Interviewer: What stands out at this site on the NimC/NimA family protein from Absicoccus porci?

Designer: A methionine on a target helix, a greasy patch among charged neighbours that several minibinder side chains reach. All structures and outcomes here are computed, not measured.

Interviewer: The target is: MGELYNFLKDAGVWFLATDEDGQPHVRPIGTELIYNDKLYFQTGLKKKMAQQLLKNPKIEITAVKGDRWVRVQAEAVHDPDEDVQGTMLDAFPELKEMYAVGDGNTACFYLKNAIATFCSFTESPYTVKF

The starting binder is: QSFFDFADRIAAILLKLLREGEDGARRALAIFDHIDEEDEALAFRILRSLRRRAKKDPQAARLLRRIRERRR

Backbone model:
């Protein structure tokens, strides 16, 4: 998972696809955190994305960094642990303008059963699972 | 680089609206809320720009306070 974390961090922006009753939705995400051996991202529970994830946790992620890209299939699992909320907000202090630990909206999700495929124009793709 | 420039330009537009009075402030907040719903990475970078600007610009600090108040 460390390789995926570093790829997403270095890309700066990555794209998260969700399902709403068979309709795909996708948006840019800019947070990533390793905490307690899990890879997290943050959003708000009140947002459409979070509600979609709570109904169907299956996601796909893509990101591009120079001449490389990654594709990730996973499940996004909501973790209500307030310690990871605090760690996320400390890592991305700009989010404290909109979110607070235990505010009922701050939501951290971790990747479960992740299959990450790393691609480039010059080398064969390879896969990491976690 | 151009992605950072874009977020900084949006921050400047929001601050220009804030200077137009209360109607402008409501419009700036509504625009930010729409961006945050549709593009969390961009919303994050706008917040970063506003926090940087707030060190010297009281209107940026004011806009950030309004954003915090709406999230309560």
């Amino acid at each position: 998972m460390g390789e995926l974390y570093n790829f997403l961090k270095d890309a700066g922006v990555w794209f998260l696809a969700t399902d709403e009753d068979g309709q795909p939705h996708v948006r840019p995400i800019g947070t990533e955190l390793i905490y307690n051996d899990k890879l997290y991202f943050q959003t708000g529970l009140k947002k459409k994305m979070a509600q979609q994830l709570l109904k169907n946790p299956k996601i796909e992620i893509t990101a591009v960094k120079g001449d490389r890209w990654v594709r990730v299939q996973a499940e996004a699992v909501h973790d209500p642990d307030e310690d990871v909320q605090g760690t996320m907000l400390d890592a991305f202090p700009e989010l404290k303008e909109m979110y607070a630990v235990g505010d009922g909206n701050t939501a951290c999700f971790y990747l479960k059963n992740a299959i990450a495929t790393f691609c480039s124009f010059t080398e064969s793709p390879y896969t990491v699972k976690f | 680089q151009s992605f950072f420039d874009f977020a900084d330009r949006i921050a400047a537009i929001l601050l220009k609206l804030l200077r137009e009075g209360e109607d402008g402030a409501r419009r700036a907040l509504a625009i930010f809320d729409h961006i945050d719903e549709e593009d969390e990475a961009l919303a994050f970078r706008i917040l970063r720009s506003l926090r940087r600007r707030a060190k010297k610009d009281p209107q940026a600090a004011r806009l950030l306070r309004r954003i915090r108040e709406r999230r309560r």

Binder Asp36 touches target Met98 and holds Lys47 by a salt bridge and a backbone hydrogen bond. Asp36→Val: good idea or bad?

Designer: Bad; predicted binding drops. Valine keeps the other contacts but loses the salt bridge, the likely cost. The baseline, our best design so far, stays.

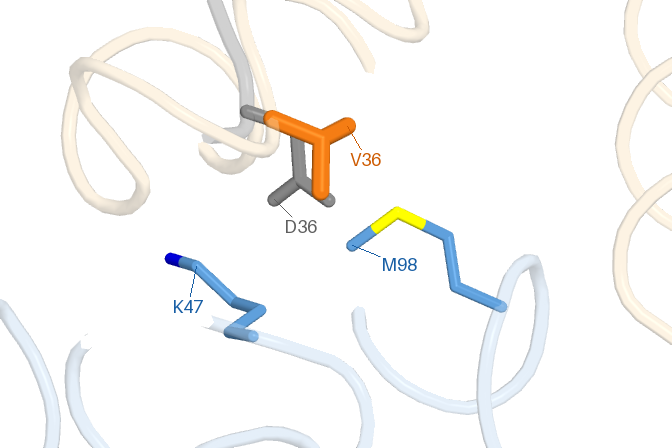
Asp36→Val beside target Lys47 and Met98, with the old side chain gray, the new one orange and target residues blue. In every panel, a dashed line is a polar contact in that particular model; a bond that most other predictions lack is treated as absent in the text.

Interviewer: Phe44, in the binder's third helix, rests against target Phe92, Glu94 and Leu95. Does Phe44→Leu improve recognition?

Designer: Yes, predicted recognition improves greatly. Leucine keeps those partners and adds Gly30, perhaps because a smaller hydrophobic group seats better. This becomes the baseline.

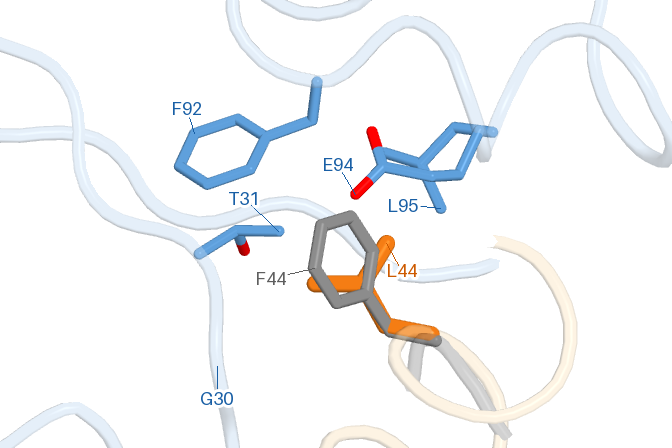
Phe44→Leu among target Gly30, Phe92, Glu94 and Leu95.

Interviewer: Arg68, in the fourth helix, forms a salt bridge with target Glu97. Would Arg68→Asp be an upgrade?

Designer: No, a severe predicted downgrade. No reliable bound arrangement emerges, plausibly because acid now faces acid.

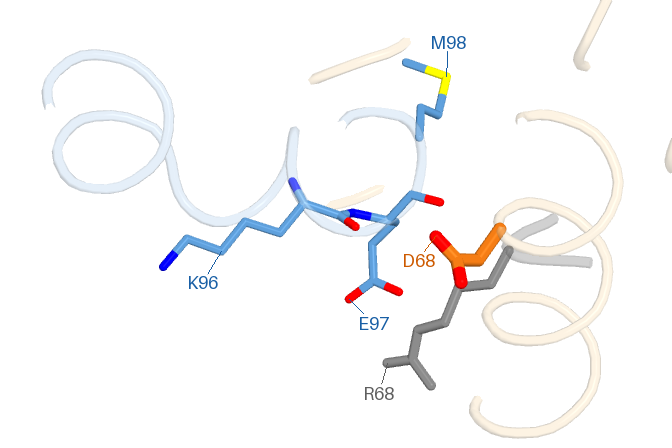
Arg68→Asp laid onto the earlier design's pose, near target Glu97.

Interviewer: What happens if Arg68→Gln replaces that same salt-bridging arginine?

Designer: Predicted binding weakens. Glutamine hydrogen-bonds to Glu97, but a neutral amide apparently cannot match a positive charge. Arginine stays.

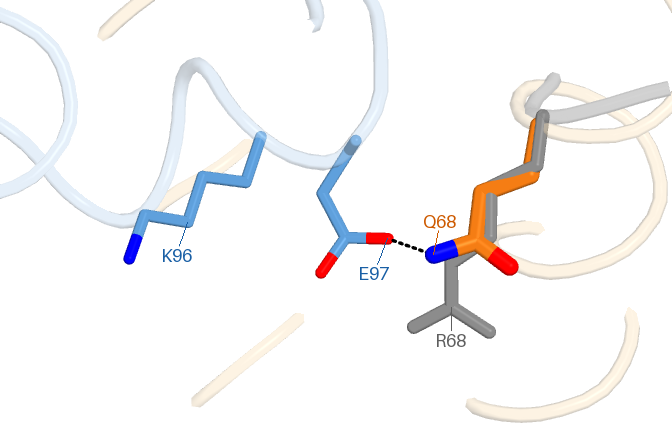
Arg68→Gln near target Lys96 and Glu97.

Interviewer: Binder Arg71 touches target Met98 and Tyr99 and bonds to Lys96's backbone. Is Arg71→Tyr a good idea?

Designer: It is; predicted affinity rises, and we keep it. Tyrosine lies against Met98, while binder Arg72 takes over the Lys96 bond and reaches Met98 too. That may outweigh binder Glu37 losing its bond to target Lys48, and binder Glu40 its packing against Thr43.

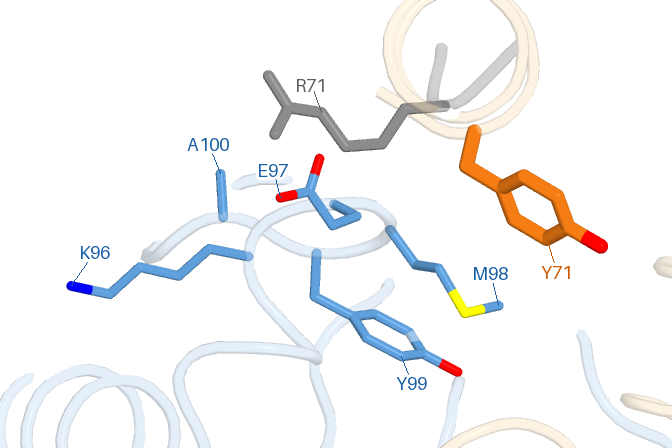
Arg71→Tyr near target Lys96, Met98 and Tyr99.

Interviewer: Asp39, in a binder loop, leans on target Pro28. Does Asp39→Asn improve recognition?

Designer: No, predicted recognition is unaffected, so the baseline stands. Asparagine makes the same contact, which seems not to need a charge.

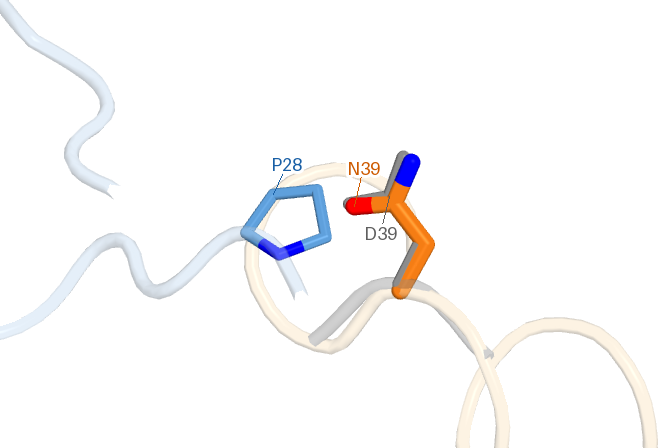
Asp39→Asn beside target Pro28.

Interviewer: Suppose Tyr71→Gln replaces the ring lying against target Met98. An upgrade?

Designer: No, a predicted downgrade. Glutamine still touches Met98, but binder Arg72 loses Lys96 and Met98. The ring may help position its neighbour, so it stays.

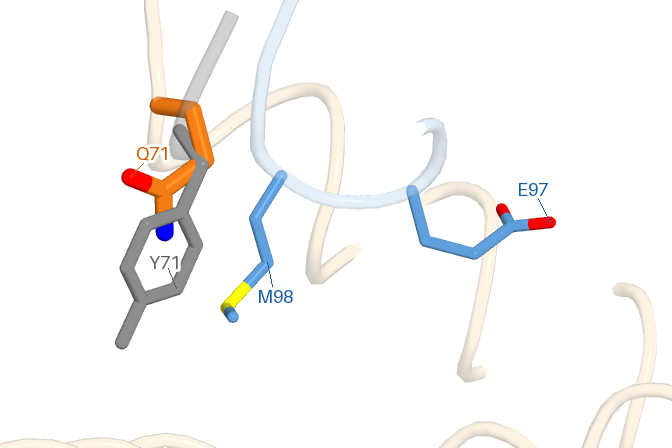
Tyr71→Gln near target Glu97 and Met98.

Interviewer: Binder Phe6 has no steady target contact. Glu40 pairs backbones with target Pro28, touches Ile29, hydrogen-bonds to Thr43 and forms a salt bridge with Lys47. Arg45 bonds to Gly12's backbone. What happens with Phe6→Arg, Glu40→Asp and Arg45→Tyr together?

Designer: Predicted binding improves, giving a new baseline. Arg6 stays off the interface, Asp40 keeps those contacts, and Tyr45 keeps Gly12 while adding Val13. Binder Glu37 regains its bond to target Lys48. The added packing may help, but no single replacement can take the credit.

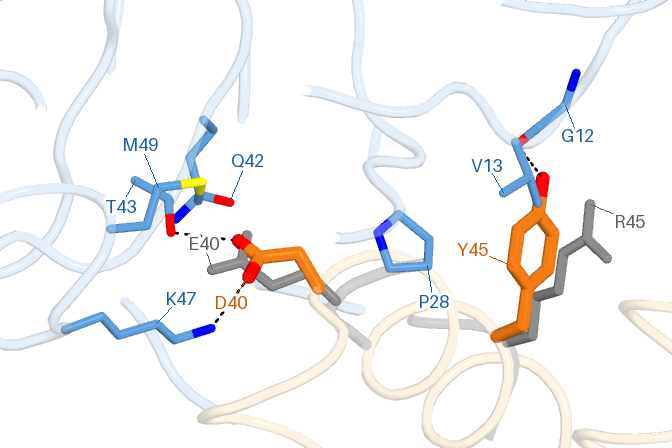
Glu40→Asp and Arg45→Tyr near target Gly12, Val13, Thr43 and Lys47.

Interviewer: On this baseline, Asp39 still touches target Pro28. Asp39→Asn: good or bad?

Designer: Neither; predicted binding holds steady. The Pro28 contact persists, and the baseline keeps aspartate.

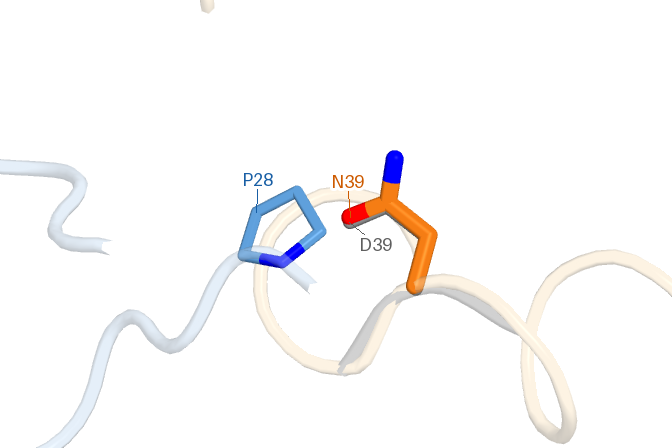
Asp39→Asn against target Pro28.

Interviewer: Binder Phe32 touches target Met98, and Asp40 holds Thr43 and Lys47. Ala41 nestles against Val13, Pro28 and Ile29, bonding to Pro28's backbone. Do Phe32→Glu, Asp40→Asn and Ala41→Pro improve recognition?

Designer: No, predicted recognition worsens sharply, with no trustworthy complex. Proline cannot donate a backbone hydrogen bond, asparagine lacks the charge, and glutamate suits methionine poorly. Any could be responsible.

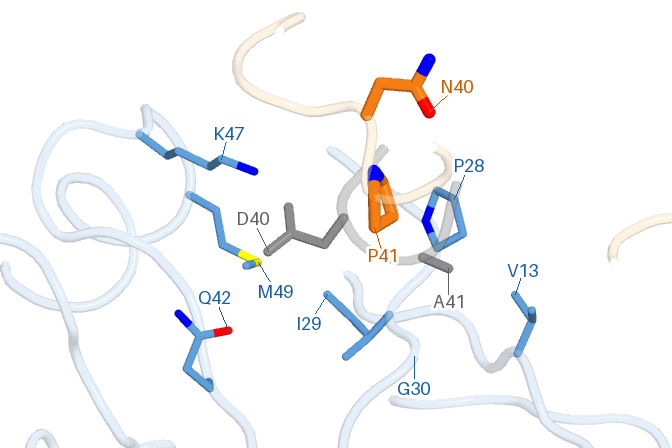
Ala41→Pro and Asp40→Asn near target Val13, Pro28, Ile29 and Lys47.

Interviewer: Besides Phe32 on target Met98, binder Glu37 bonds to target Lys48's backbone, and binder Arg48 forms a salt bridge with Glu94. Would Phe32→Pro, Glu37→Asp and Arg48→Thr be an upgrade?

Designer: No, a large predicted downgrade, and the placement becomes uncertain. Proline may disrupt the binder's second helix, and the shorter side chains may miss their partners, but this round cannot separate those effects.

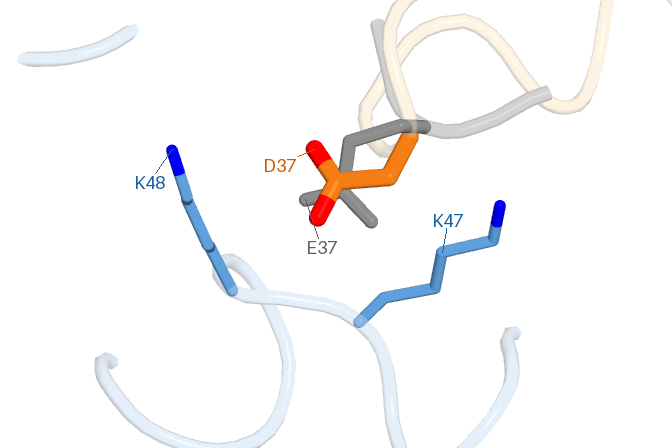
Glu37→Asp near target Lys47 and Lys48.

Interviewer: What happens with Arg48→Lys alone, at that binder salt bridge to Glu94?

Designer: Very little, by prediction, so arginine stays. Lysine touches Glu94 without the bridge, and binder Arg51 gains a bond to Pro93's backbone. The bridge looks dispensable, or compensated.

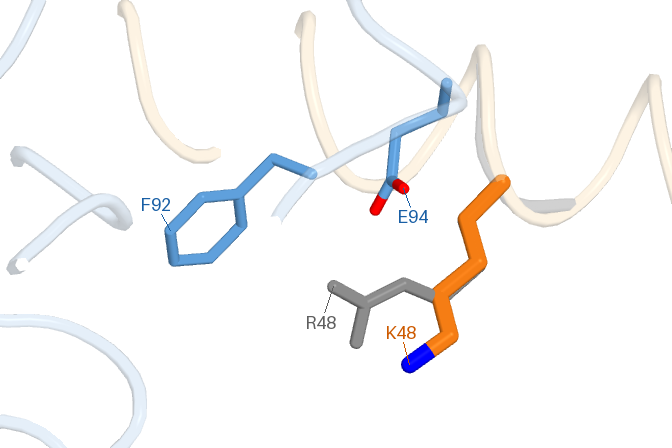
Arg48→Lys near target Phe92 and Glu94.

Interviewer: Arg72, at the binder's tip, bonds to target Lys96's backbone and touches Glu97 and Met98. Arg72→Pro: good or bad?

Designer: Bad; predicted binding drops. Proline only grazes target Asp103, and probably lacks the reach and hydrogen-bond donors to replace arginine.

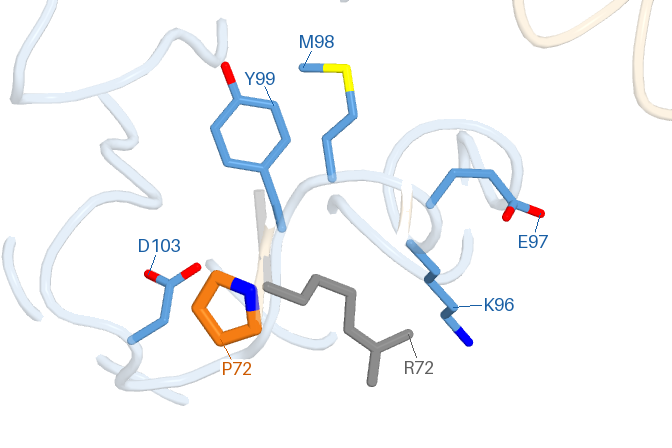
Arg72→Pro near target Lys96, Glu97, Met98 and Asp103.

Interviewer: Binder Arg51 touches target Pro93 and Glu94 and forms a salt bridge with Glu97. Does Arg51→Asn improve recognition?

Designer: No, predicted recognition is about the same, and the baseline stands. Asparagine just brushes the glutamates, while binder Leu47 gains Leu95. This bridge seems to matter less than Arg68's.

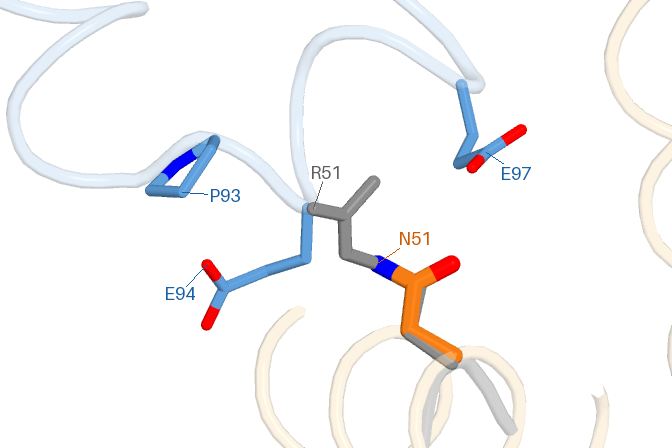
Arg51→Asn near target Pro93, Glu94 and Glu97.

Interviewer: Binder Asp39 touches target Pro28, Asp40 holds Thr43 and Lys47, and Arg72 spans Lys96 to Met98. Are Asp39→Asn, Asp40→Gln and Arg72→Gln an upgrade?

Designer: No, a predicted downgrade. Gln40 adds a bond to Gln42's backbone but trades the Lys47 salt bridge for a hydrogen bond. Gln72 bonds to Lys96 and Tyr99 but loses its packing. Asn39 keeps Pro28 and was neutral alone, so suspicion falls on the glutamines.

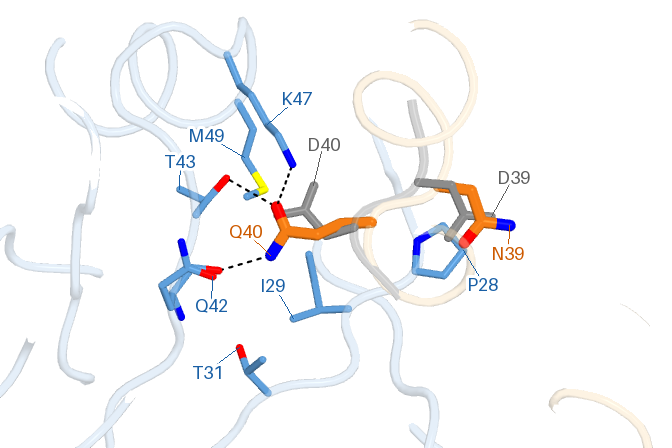
Asp40→Gln and Asp39→Asn near target Pro28, Gln42, Thr43 and Lys47.

Interviewer: Binder Glu37 meets target Lys48, Ala41 sits against Val13, Pro28 and Ile29, and binder Arg48 pairs with Glu94. What happens with Glu37→Leu, Ala41→Leu and Arg48→Ile?

Designer: Predicted binding gets much weaker, with no dependable docking. Leucine may crowd alanine's niche, and the other replacements put greasy groups beside charges. The cause isn't isolated.

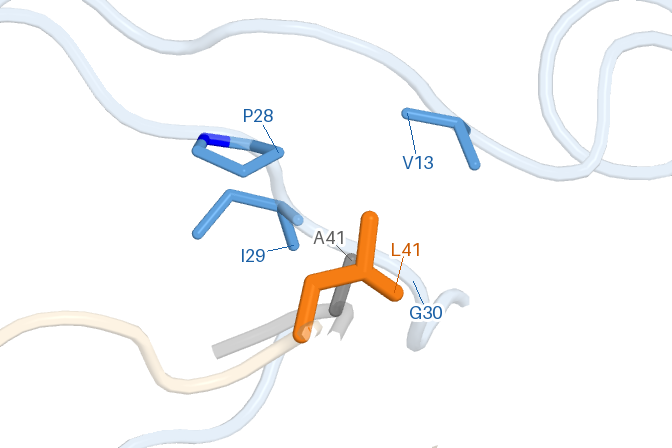
Ala41→Leu among target Val13, Pro28, Ile29 and Gly30.

Interviewer: Phe3, in the binder's first helix, touches target Val13. Phe3→Leu: good or bad?

Designer: Neither; predicted binding holds steady. Leucine also reaches Val13, so either hydrophobic group seems adequate. Phenylalanine stays.

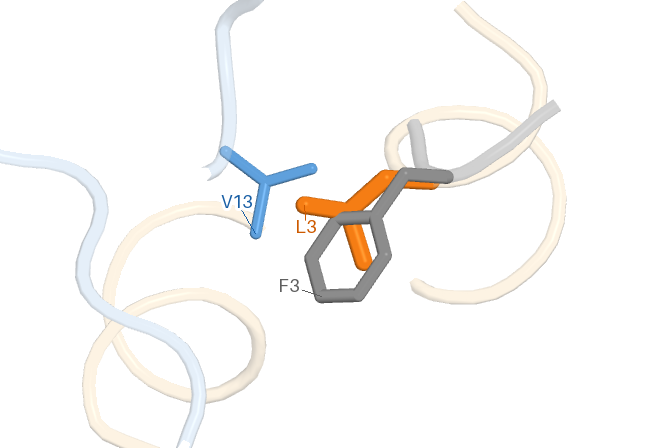
Phe3→Leu beside target Val13.

Interviewer: Binder Asp40 contacts target Pro28, Ile29, Thr43 and Lys47. Does Asp40→Val improve recognition?

Designer: No, predicted recognition is far worse. Valine keeps the Pro28 backbone bond and Ile29 packing but loses the Thr43 hydrogen bond and Lys47 salt bridge, suggesting those polar links are central.

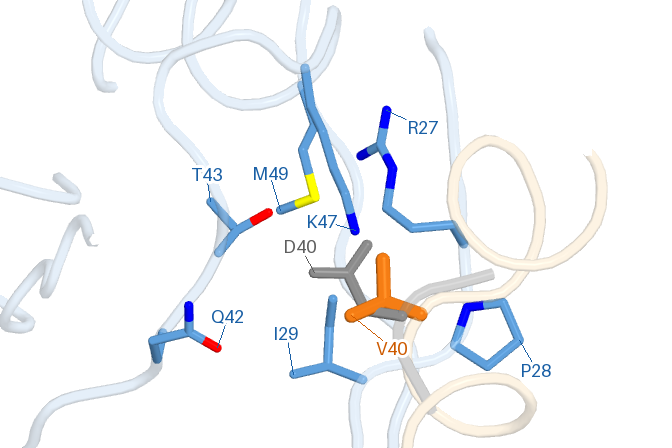
Asp40→Val near target Pro28, Ile29, Thr43 and Lys47.

Interviewer: Which design comes out best?

Designer: The one carrying Phe6→Arg, Glu40→Asp, Phe44→Leu, Arg45→Tyr and Arg71→Tyr, predicted to bind far better than the start, with a confidently modelled interface.

Its sequence is: QSFFDRADRIAAILLKLLREGEDGARRALAIFDHIDEEDDALALYILRSLRRRAKKDPQAARLLRRIRERYR

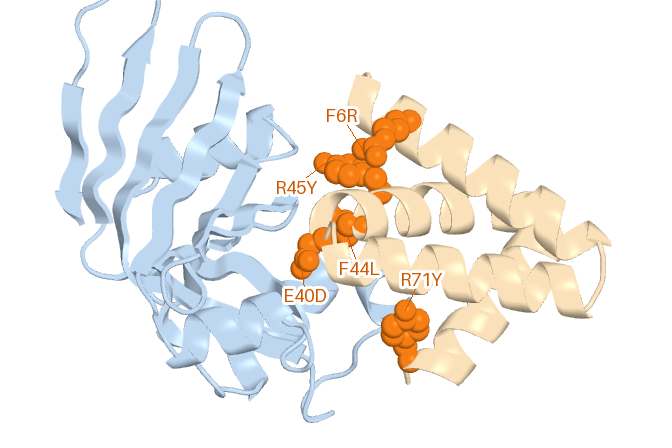
The final complex, with the target pale blue, the binder pale orange and side chains that differ from the start as orange spheres.

Interviewer: So what does this target want from a binder?

Designer: The predictions favor acids at binder positions 36 and 40, facing target Lys47, and arginine at 68, facing Glu97. They favor leucine over phenylalanine at 44, near target Phe92 and Leu95, and tyrosine at 71 against Met98, with Arg72 alongside. Phe32, Ala41 and Tyr45 are reasonable to keep, though none was tested alone. Positions 3, 39, 48 and 51 tolerate the single replacements tried.

They disfavor valine in place of either Lys47 partner, proline at 72 and especially an acid at 68. Combinations putting proline at 32, or proline or leucine at 41, also fare very poorly in the models.